Tuning a nanobody against FlaF

The nanobody in this tutorial covers a mostly helical surface of FlaF, a flagellar biosynthesis regulator from Rhodobacterales, where nonpolar side chains lie among charged ones. All structures and binding effects described here are computational estimates that no experiment has tested.

Target sequence: MNAQLKARNAYSAASATVSTPKSFEYKVIAHVTQQIIEAAKKGSKGFPALVAAVDKNRKLWRILEADLLSPENELPDSAKENLVYLAEFTRQHTTKIIRKEAGVQPILEINTAILRGLRGGAT

Starting nanobody: DVQLQASGGGSVQAGGSLRLSCVASQNISSFSALGWYRQVPGSQRERVALIFSDKPFYAGSVEGRFTISRDNAKNSIYLQMNNLKPEDSAVYYCRASSDRGYWGQGTQVTVSS

Computed backbone of the complex, before any changes:
Amino acid sequence: MNAQLKARNAYSAASATVSTPKSFEYKVIAHVTQQIIEAAKKGSKGFPALVAAVDKNRKLWRILEADLLSPENELPDSAKENLVYLAEFTRQHTTKIIRKEAGVQPILEINTAILRGLRGGAT
Amino acid sequence: DVQLQASGGGSVQAGGSLRLSCVASQNISSFSALGWYRQVPGSQRERVALIFSDKPFYAGSVEGRFTISRDNAKNSIYLQMNNLKPEDSAVYYCRASSDRGYWGQGTQVTVSS
């Protein structure tokens, strides 16, 4: 619930500020998201690959947080706050996935919302 | 703290090549991301190339012309720049990131017509 609202708000800010189809961030996020999807399709046999993929996603979000919060970044403060929240949610939720206490869907929803914003609403 | 020392900049004519090097003060395999950025005066620093999860990623303007690589034994990150254009002129910075990001000092690349 709260994470979904934060993702929607981050999506709007990312669309307004950073989006192009050639976005460097789009390529990286799409790559990691696809790895999570592919690992999740394998069910229990794919769990080691899923752990690796969600850990990569957690590391990606830390890099995005560090780069987006740098003094050179011109994003609005509210977008930065939402991205910090999403990075922390991702970190905590990844731990739950690794412990087999939760599924991947919230992480996929967050990444997909960001990807849509980075495409700039292209049809 | 991690120190990064960038070198290999210089002046070349359009169509030429340069290879940038960046030596880290500690093991580069400990970082989640290794990258090269560039900045023209008056503009924001932009990402040029990144190694993340052992895969390289490139800005569209340099794809096919630039190659990022690393040598873990030498604690070094490289940027091979081919078919250089005047718009590639900038100060180039290396970066290594994990929980924190560390910047190298810039090395100037100047491409003349």
């Amino acid at each position: 619930m709260n994470a979904q609202l934060k993702a929607r708000n981050a999506y709007s800010a990312a669309s307004a500020t950073v989006s192009t189809p050639k976005s460097f961030e789009y390529k990286v996020i799409a790559h990691v998201t696809q790895q999570i999807i592919e690992a999740a399709k394998k069910g229990s046999k794919g769990f080691p690959a899923l752990v690796a993929a969600v850990d990569k996603n957690r590391k990606l979000w830390r890099i995005l947080e560090a780069d987006l919060l740098s003094p050179e970044n011109e994003l609005p403060d509210s977008a930065k706050e939402n991205l910090v929240y999403l990075a922390e949610f991702t970190r905590q939720h990844t731990t739950k996935i690794i412990r087999k206490e939760a599924g991947v869907q919230p992480i996929l929803e967050i990444n997909t919302a960001i990807l849509r914003g980075l495409r700039g609403g292209a049809t | 703290d991690v120190q990064l020392q960038a070198s290999g900049g210089g002046s070349v004519q359009a169509g030429g090549s340069l290879r940038l090097s960046c030596v880290a003060s500690q093991n580069i395999s400990s970082f989640s991301a290794l990258g090269w950025y560039r900045q023209v005066p008056g503009s924001q620093r932009e990402r040029v190339a990144l190694i993340f999860s052992d895969k390289p990623f490139y800005a569209g303007s340099v794809e096919g012309r630039f190659t990022i690589s690393r040598d873990n034994a030498k604690n070094s990150i490289y940027l091979q720049m081919n078919n250089l254009k005047p718009e590639d002129s900038a100060v180039y910075y290396c970066r290594a990131s994990s929980d924190r990001g560390y910047w190298g000092q810039g090395t100037q690349v100047t491409v003349s017509s």

Residues are numbered sequentially along each chain, without an antibody numbering scheme. Every mutation is in the binder. Each mutant is made from, and compared with, the best design so far, called the incumbent.

1. In CDR2, F52 rests against target K59, L60 and I63. What does F52L do? Prediction: The mutant is predicted to bind worse, and the starting design remains the incumbent. Its placement on the target is too uncertain to read contacts from. Leucine is also hydrophobic, so the loss may reflect the missing size or flat shape of the ring.

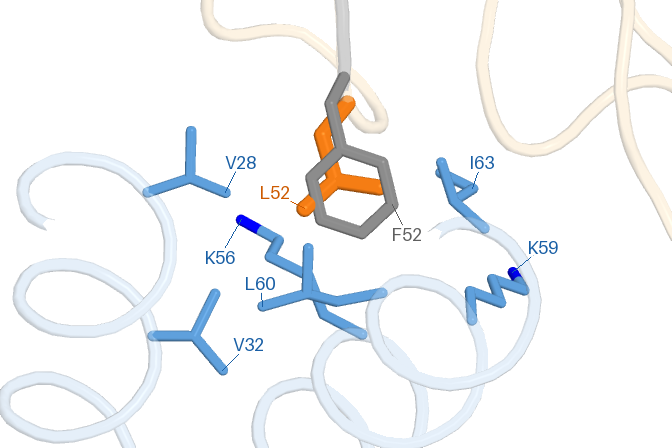
F52L near target V28, V32, K56, K59, L60 and I63, with the old side chain gray, the new one orange and target residues blue. Throughout, dashed lines are the polar contacts of just the one model drawn; a bond that most other predictions lack is treated as absent in the text.

2. S32 in CDR1 only grazes target K59 and I63. How does S32W fare? Prediction: This is a better predicted binder and becomes the incumbent. W32 lies against target K59 and R62. Both have long hydrocarbon stems beneath their charged tips, which a broad indole ring can probably cover as serine cannot.

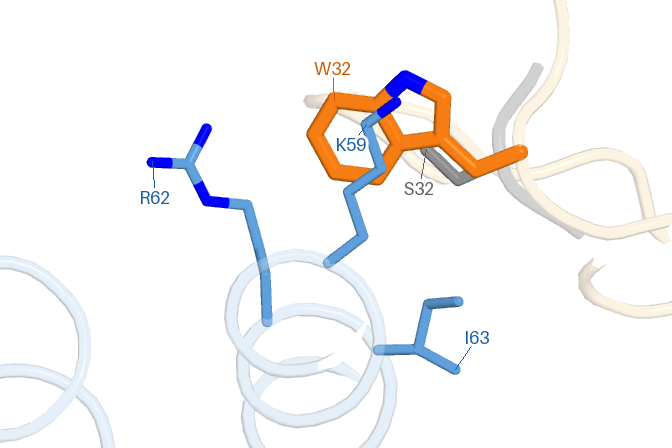
S32W with target K59, R62 and I63.

3. L50 in CDR2 touches target F24. Does the change in branching with L50I matter? Prediction: Predicted binding is about the same, so L50 stays. I50 also meets target F24, suggesting that either shape supplies enough nonpolar surface for that ring.

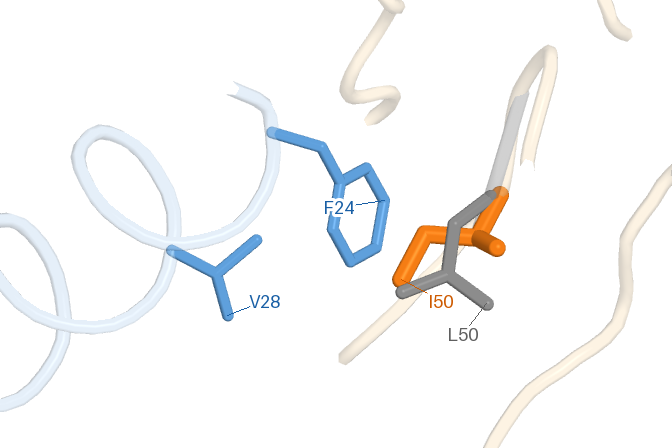
L50I with target F24 and V28.

4. K55 in CDR2 leans on target H31. What follows from reversing its charge with K55E? Prediction: The mutant is predicted to bind about as well as the incumbent and is not adopted. E55 keeps the contact with target H31 and adds a hydrogen bond to it, while binder F52 reaches target K56. The sign of the charge seems to matter little here.

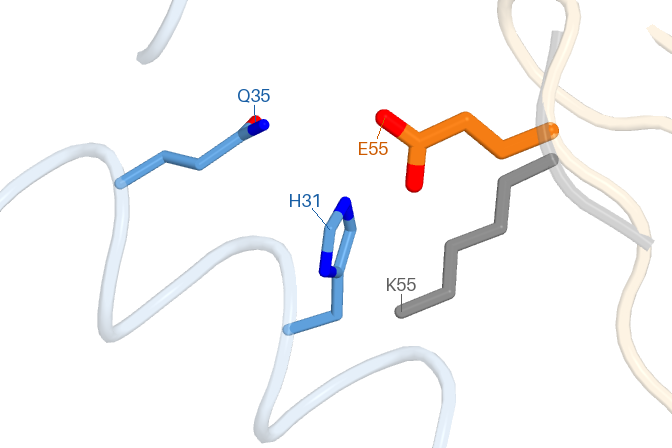
K55E with target H31 and Q35.

5. The incumbent's W32 covers target K59 and R62. What happens with W32K? Prediction: The result is a much poorer predicted binder, with no reliable placement on the target, and W32 stays. Losing the ring and bringing a positive charge toward two positive target residues could both contribute.

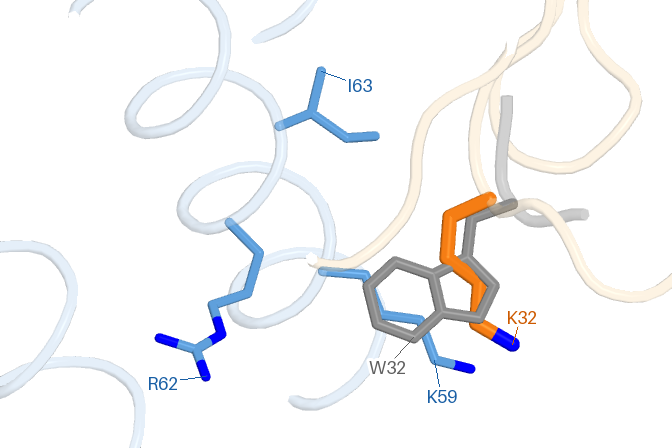
W32K with target K59, R62 and I63.

6. F57 in CDR2 sits against target F24, K27, V28 and H31. What comes of enlarging the ring with F57W? Prediction: The mutant is predicted to bind better and takes over as incumbent. W57 touches the same residues, while binder F52 gains contact with target V28 and K56, and binder R47 with target D67. The larger ring probably fills this patch more fully and helps seat the rest of the interface.

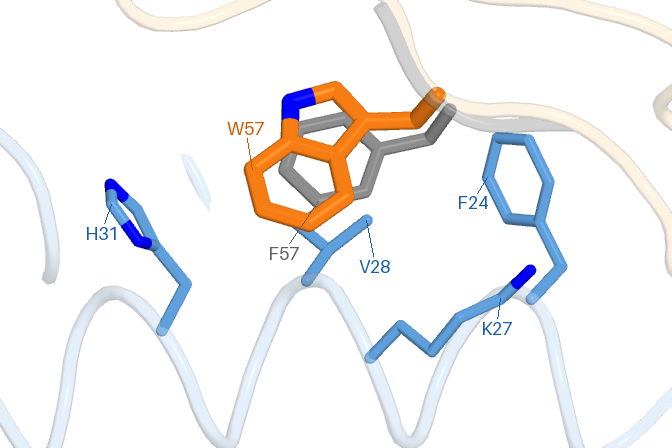
F57W with target F24, K27, V28 and H31.

7. D99 in CDR3 hydrogen-bonds through its backbone to target R62. What is the effect of D99W? Prediction: This mutant is predicted to bind much worse, so D99 is retained. The backbone bond survives, but tryptophan adds no contact, and binder R47 loses its packing against target D67. A bulky, neutral group may suit the neighborhood of target R62 less than a carboxylate does.

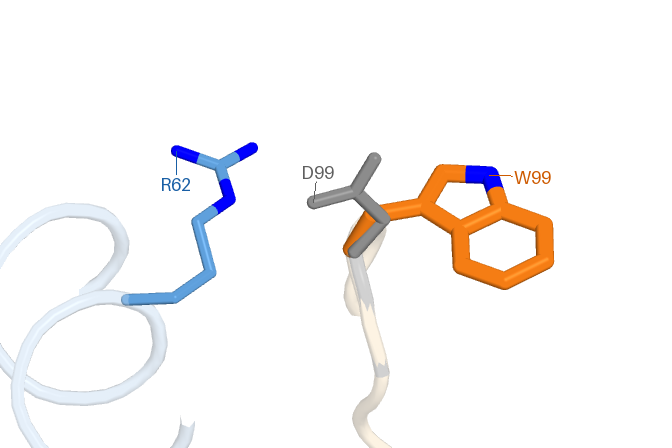
D99W with target R62.

8. S53 in CDR2 touches target K56 and hydrogen-bonds to it. How does S53D compare? Prediction: It makes a better predicted binder, and D53 joins W32 and W57 in the incumbent. Aspartate forms a salt bridge with target K56 and hydrogen bonds with target H31 and Q35. This match of charge and polarity probably outweighs the lost packing of binder R47 against target D67.

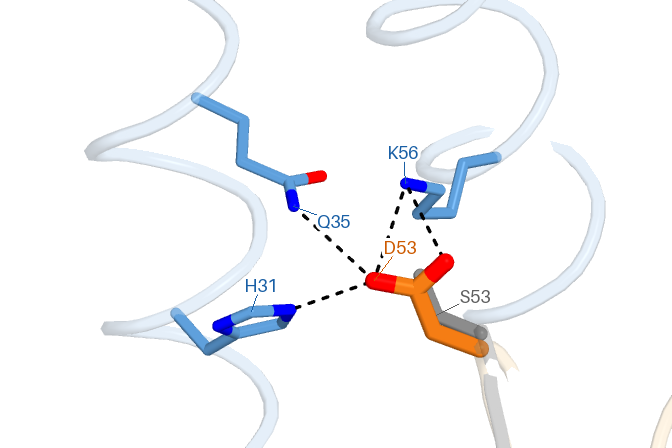
S53D with target H31, Q35 and K56.

9. Binder K55 still rests against target H31. What does an aromatic ring do there, in K55Y? Prediction: The mutant is a poorer predicted binder, and K55 stays. Y55 spreads over target K27, V28 and H31, and some contacts appear elsewhere. However, binder D53 loses its hydrogen bond to target H31, and binder Y37 lets go of target D67. The ring may gain surface at the expense of polar pairings.

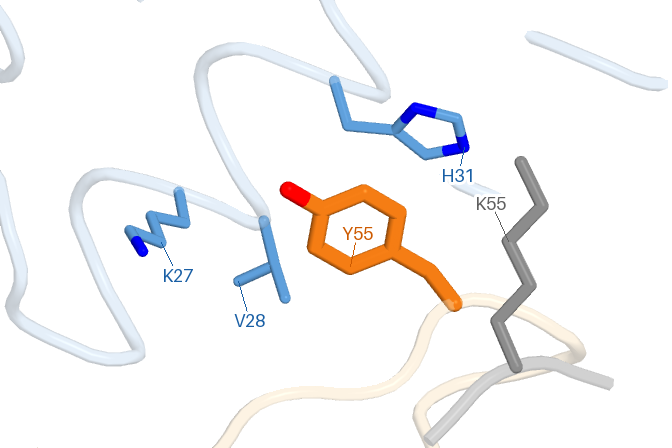
K55Y with target K27, V28 and H31.

10. S98 in CDR3 makes only glancing contact with target R62. Where does S98W lead? Prediction: The mutant is predicted to bind far worse and is set aside. W98 finds no lasting partner on the target, although binder Q44, R47 and F52 pick up contacts. These changes do not explain the drop, but the bulk may disturb CDR3.

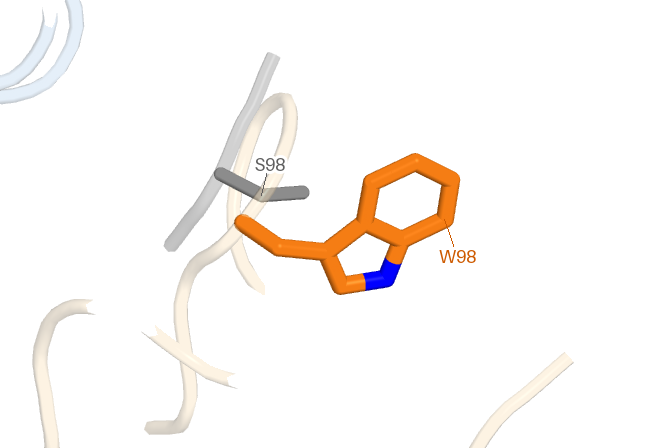
S98W, with no target residue near enough to be drawn.

11. Y58 in CDR2 just brushes target F24 and K27. What happens when Y58P replaces it with proline? Prediction: There is little change in predicted binding, and the incumbent keeps Y58. P58 makes no persistent contact with the target, so the tyrosine side chain apparently contributes little to the interface.

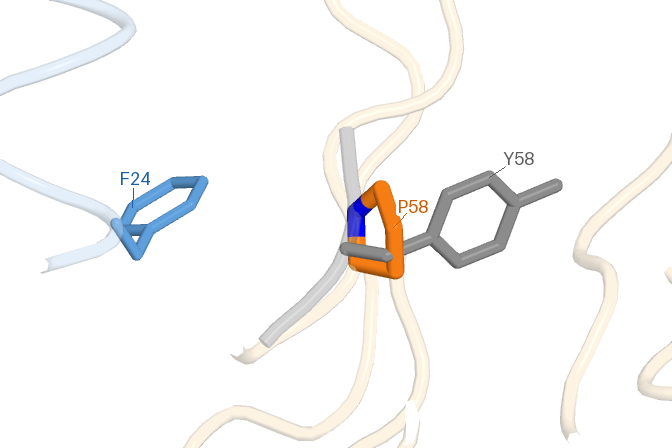
Y58P with target F24.

12. Binder L50 lies against target F24. How does L50N, similar in size but polar, perform? Prediction: It gives a much poorer predicted binder, so L50 remains. N50 still touches target F24, but an amide beside a nonpolar ring probably gives up water without finding good hydrogen-bond partners. Since isoleucine is tolerated, hydrophobicity seems to be what counts.

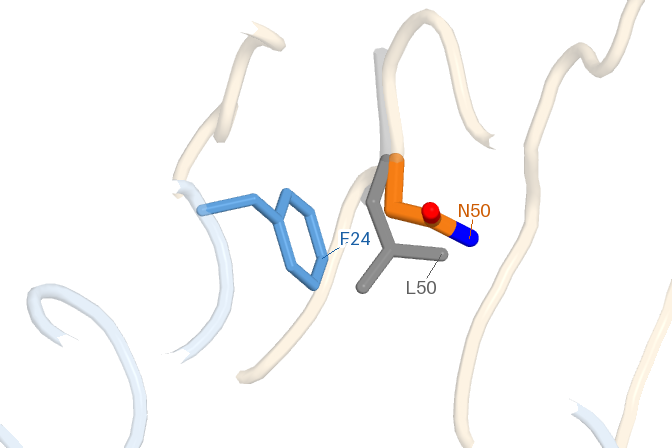
L50N with target F24.

13. Binder W57 spans target F24, K27, V28 and H31. What does shrinking it with W57S do? Prediction: The mutant is predicted to bind much worse, and W57 is kept. S57 reaches only target F24, and binder Y37 loses its packing against target D67. The order of tryptophan, then phenylalanine, then serine suggests that this site rewards a broad ring.

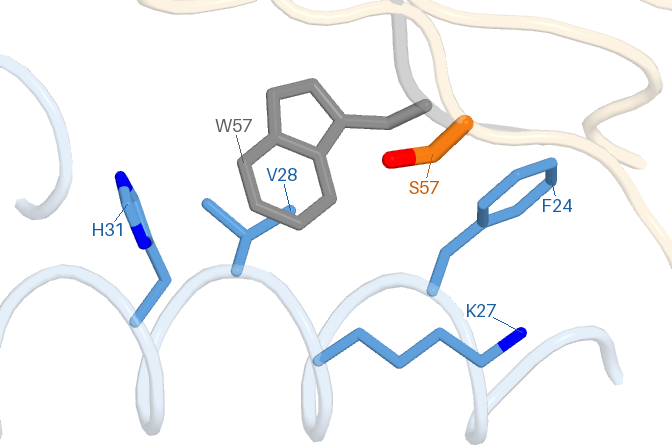
W57S with target F24, K27, V28 and H31.

14. Binder S98 lies at the fringe of target R62. What is the outcome of S98F? Prediction: This is a poorer predicted binder, leaving the incumbent unchanged. F98 hardly meets target R62 either, and binder Y37 no longer rests against target D67. As with tryptophan, the ring appears to add bulk without finding a surface to cover.

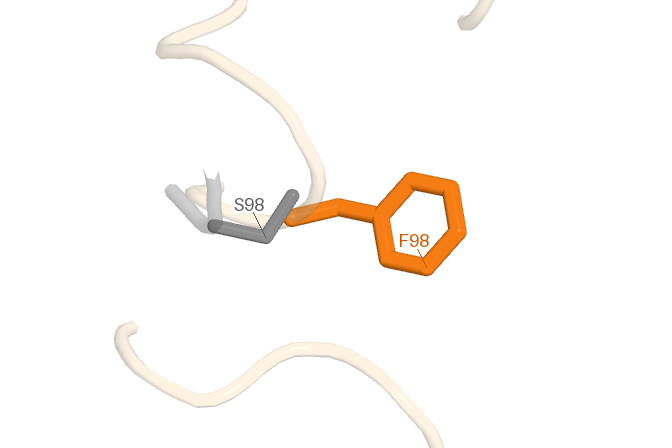
S98F, with the old binder laid onto the new pose and no target residue near enough to be drawn.

15. By now binder W32 contacts target I63 as well as K59 and R62. How does W32N fare? Prediction: The mutant is predicted to bind far worse, so tryptophan stays. N32 holds only target K59, and binder Y37 loses its packing against target D67. Asparagine is neutral, so repulsion cannot explain this result. With serine and lysine also trailing tryptophan, the ring's coverage is the likely common factor.

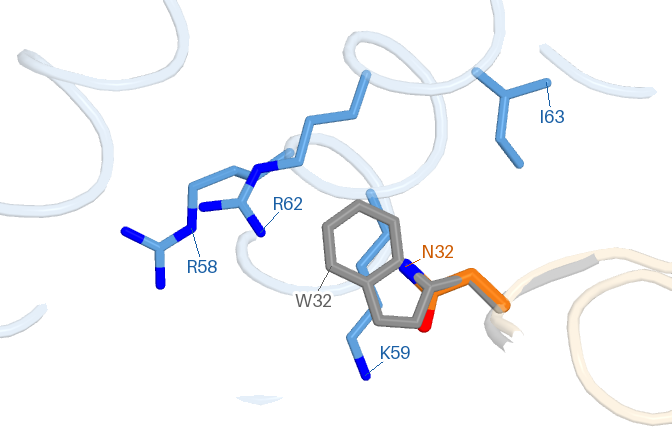
W32N with target R58, K59, R62 and I63.

16. Binder D53 pairs with target K56 and hydrogen-bonds to target H31 and Q35. What does D53L change? Prediction: The outcome is a much poorer predicted binder, and D53 is retained. L53 still touches target K56, and binder F52 gains contact with target K59, but the salt bridge and hydrogen bonds at position 53 are gone. Packing alone seems unable to satisfy this polar site.

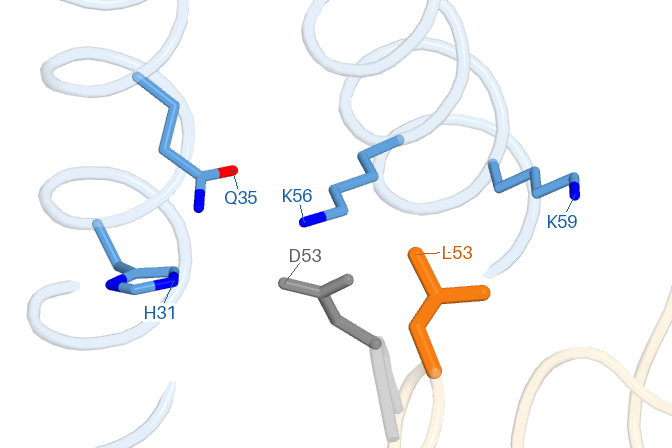
D53L with target H31, Q35, K56 and K59.

17. R95 in CDR3 forms a salt bridge with target D67. What follows from R95Y? Prediction: The mutant is predicted to bind worse, and R95 stays. Y95 only skims target I63 and A66. Binder Y37 also loses its hold on target D67, and binder W32 parts from target I63. Removing the acid's charge partner plausibly loosens this region.

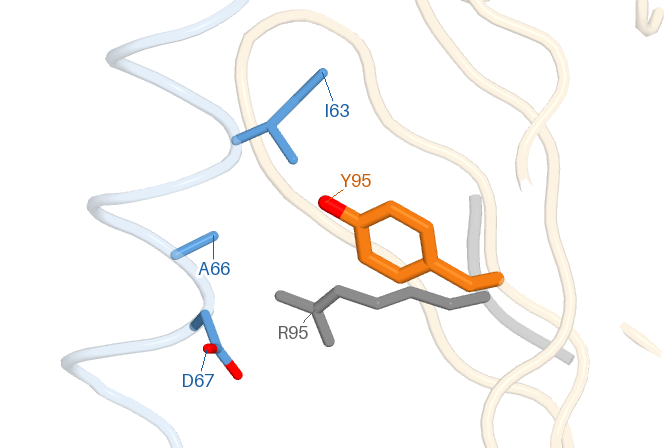
R95Y with target I63, A66 and D67.

18. A33 in CDR1 makes slight contact with target I63. What does the longer, charged side chain of A33R do? Prediction: This mutant is a better predicted binder and becomes the incumbent. R33 lies along target F24 and I63 and forms a salt bridge with target D67, so both its stem and its tip probably help.

The binder also shifts on the target. Binder F52 gains contact with target F24, binder D53 settles against target H31, and binder W57 hydrogen-bonds to the backbone of target K22. Meanwhile binder Y37 leaves target D67 and binder R47 leaves target F24. The benefit may therefore belong partly to the new arrangement.

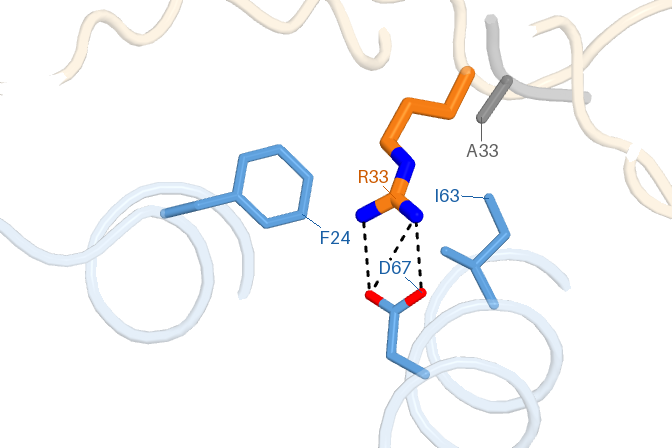
A33R with target F24, I63 and D67.

19. Binder D99 still hydrogen-bonds to target R62 through its backbone. What does lengthening the acid with D99E do? Prediction: Predicted binding is essentially unchanged, so D99 stays. E99 keeps the backbone bond and adds packing and a salt bridge with target R62. The contacts do not explain the tie, though an exposed ion pair can be worth little in water.

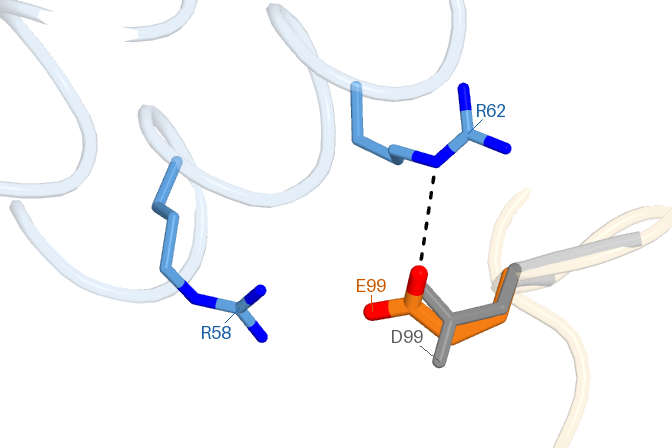
D99E with target R58 and R62.

The best design overall is the mutant from trial 18, carrying S32W, A33R, S53D and F57W. It is predicted to bind far better than the starting nanobody, and its interface is modeled with confidence.

Final nanobody: DVQLQASGGGSVQAGGSLRLSCVASQNISSFWRLGWYRQVPGSQRERVALIFDDKPWYAGSVEGRFTISRDNAKNSIYLQMNNLKPEDSAVYYCRASSDRGYWGQGTQVTVSS

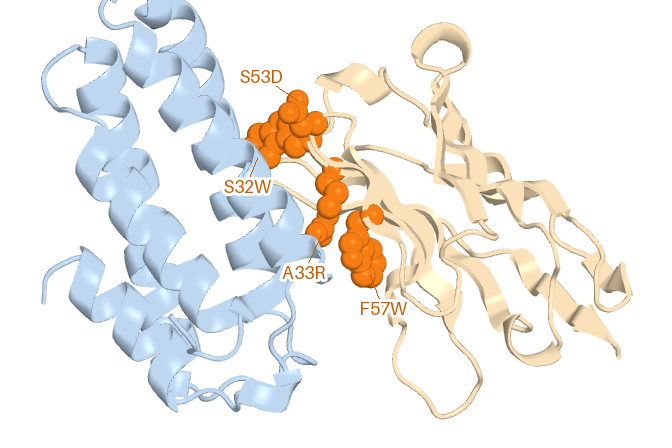
The final complex, with the target pale blue, the binder pale orange and side chains that differ from the start shown as orange spheres.

For this target, the predictions favor aromatic rings where there is surface to cover. Binder W32 lies over target K59, R62 and I63, and binder F52 meets target F24, V28, K56, L60 and I63. Binder W57, first favored over target F24 to H31, ends up beside target K22, S23 and F24. Binder position 50 needs a hydrophobic side chain against target F24, with leucine and isoleucine about equal.

They also favor matched charges: aspartate at binder position 53 for target K56 and H31, and arginine at binder position 33 for target D67. Binder R95 is preferred to tyrosine, although that comparison precedes A33R and R95 is not among the final contacts. Either acid serves at binder position 99, while position 55 accepts lysine or glutamate and position 58 tolerates proline.

The changes predicted to hurt are replacing the rings at binder positions 32, 52 and 57 with smaller, nonaromatic side chains, putting a polar residue at 50 or a hydrophobic one at 53, and adding aromatic bulk at 55, 98 or 99.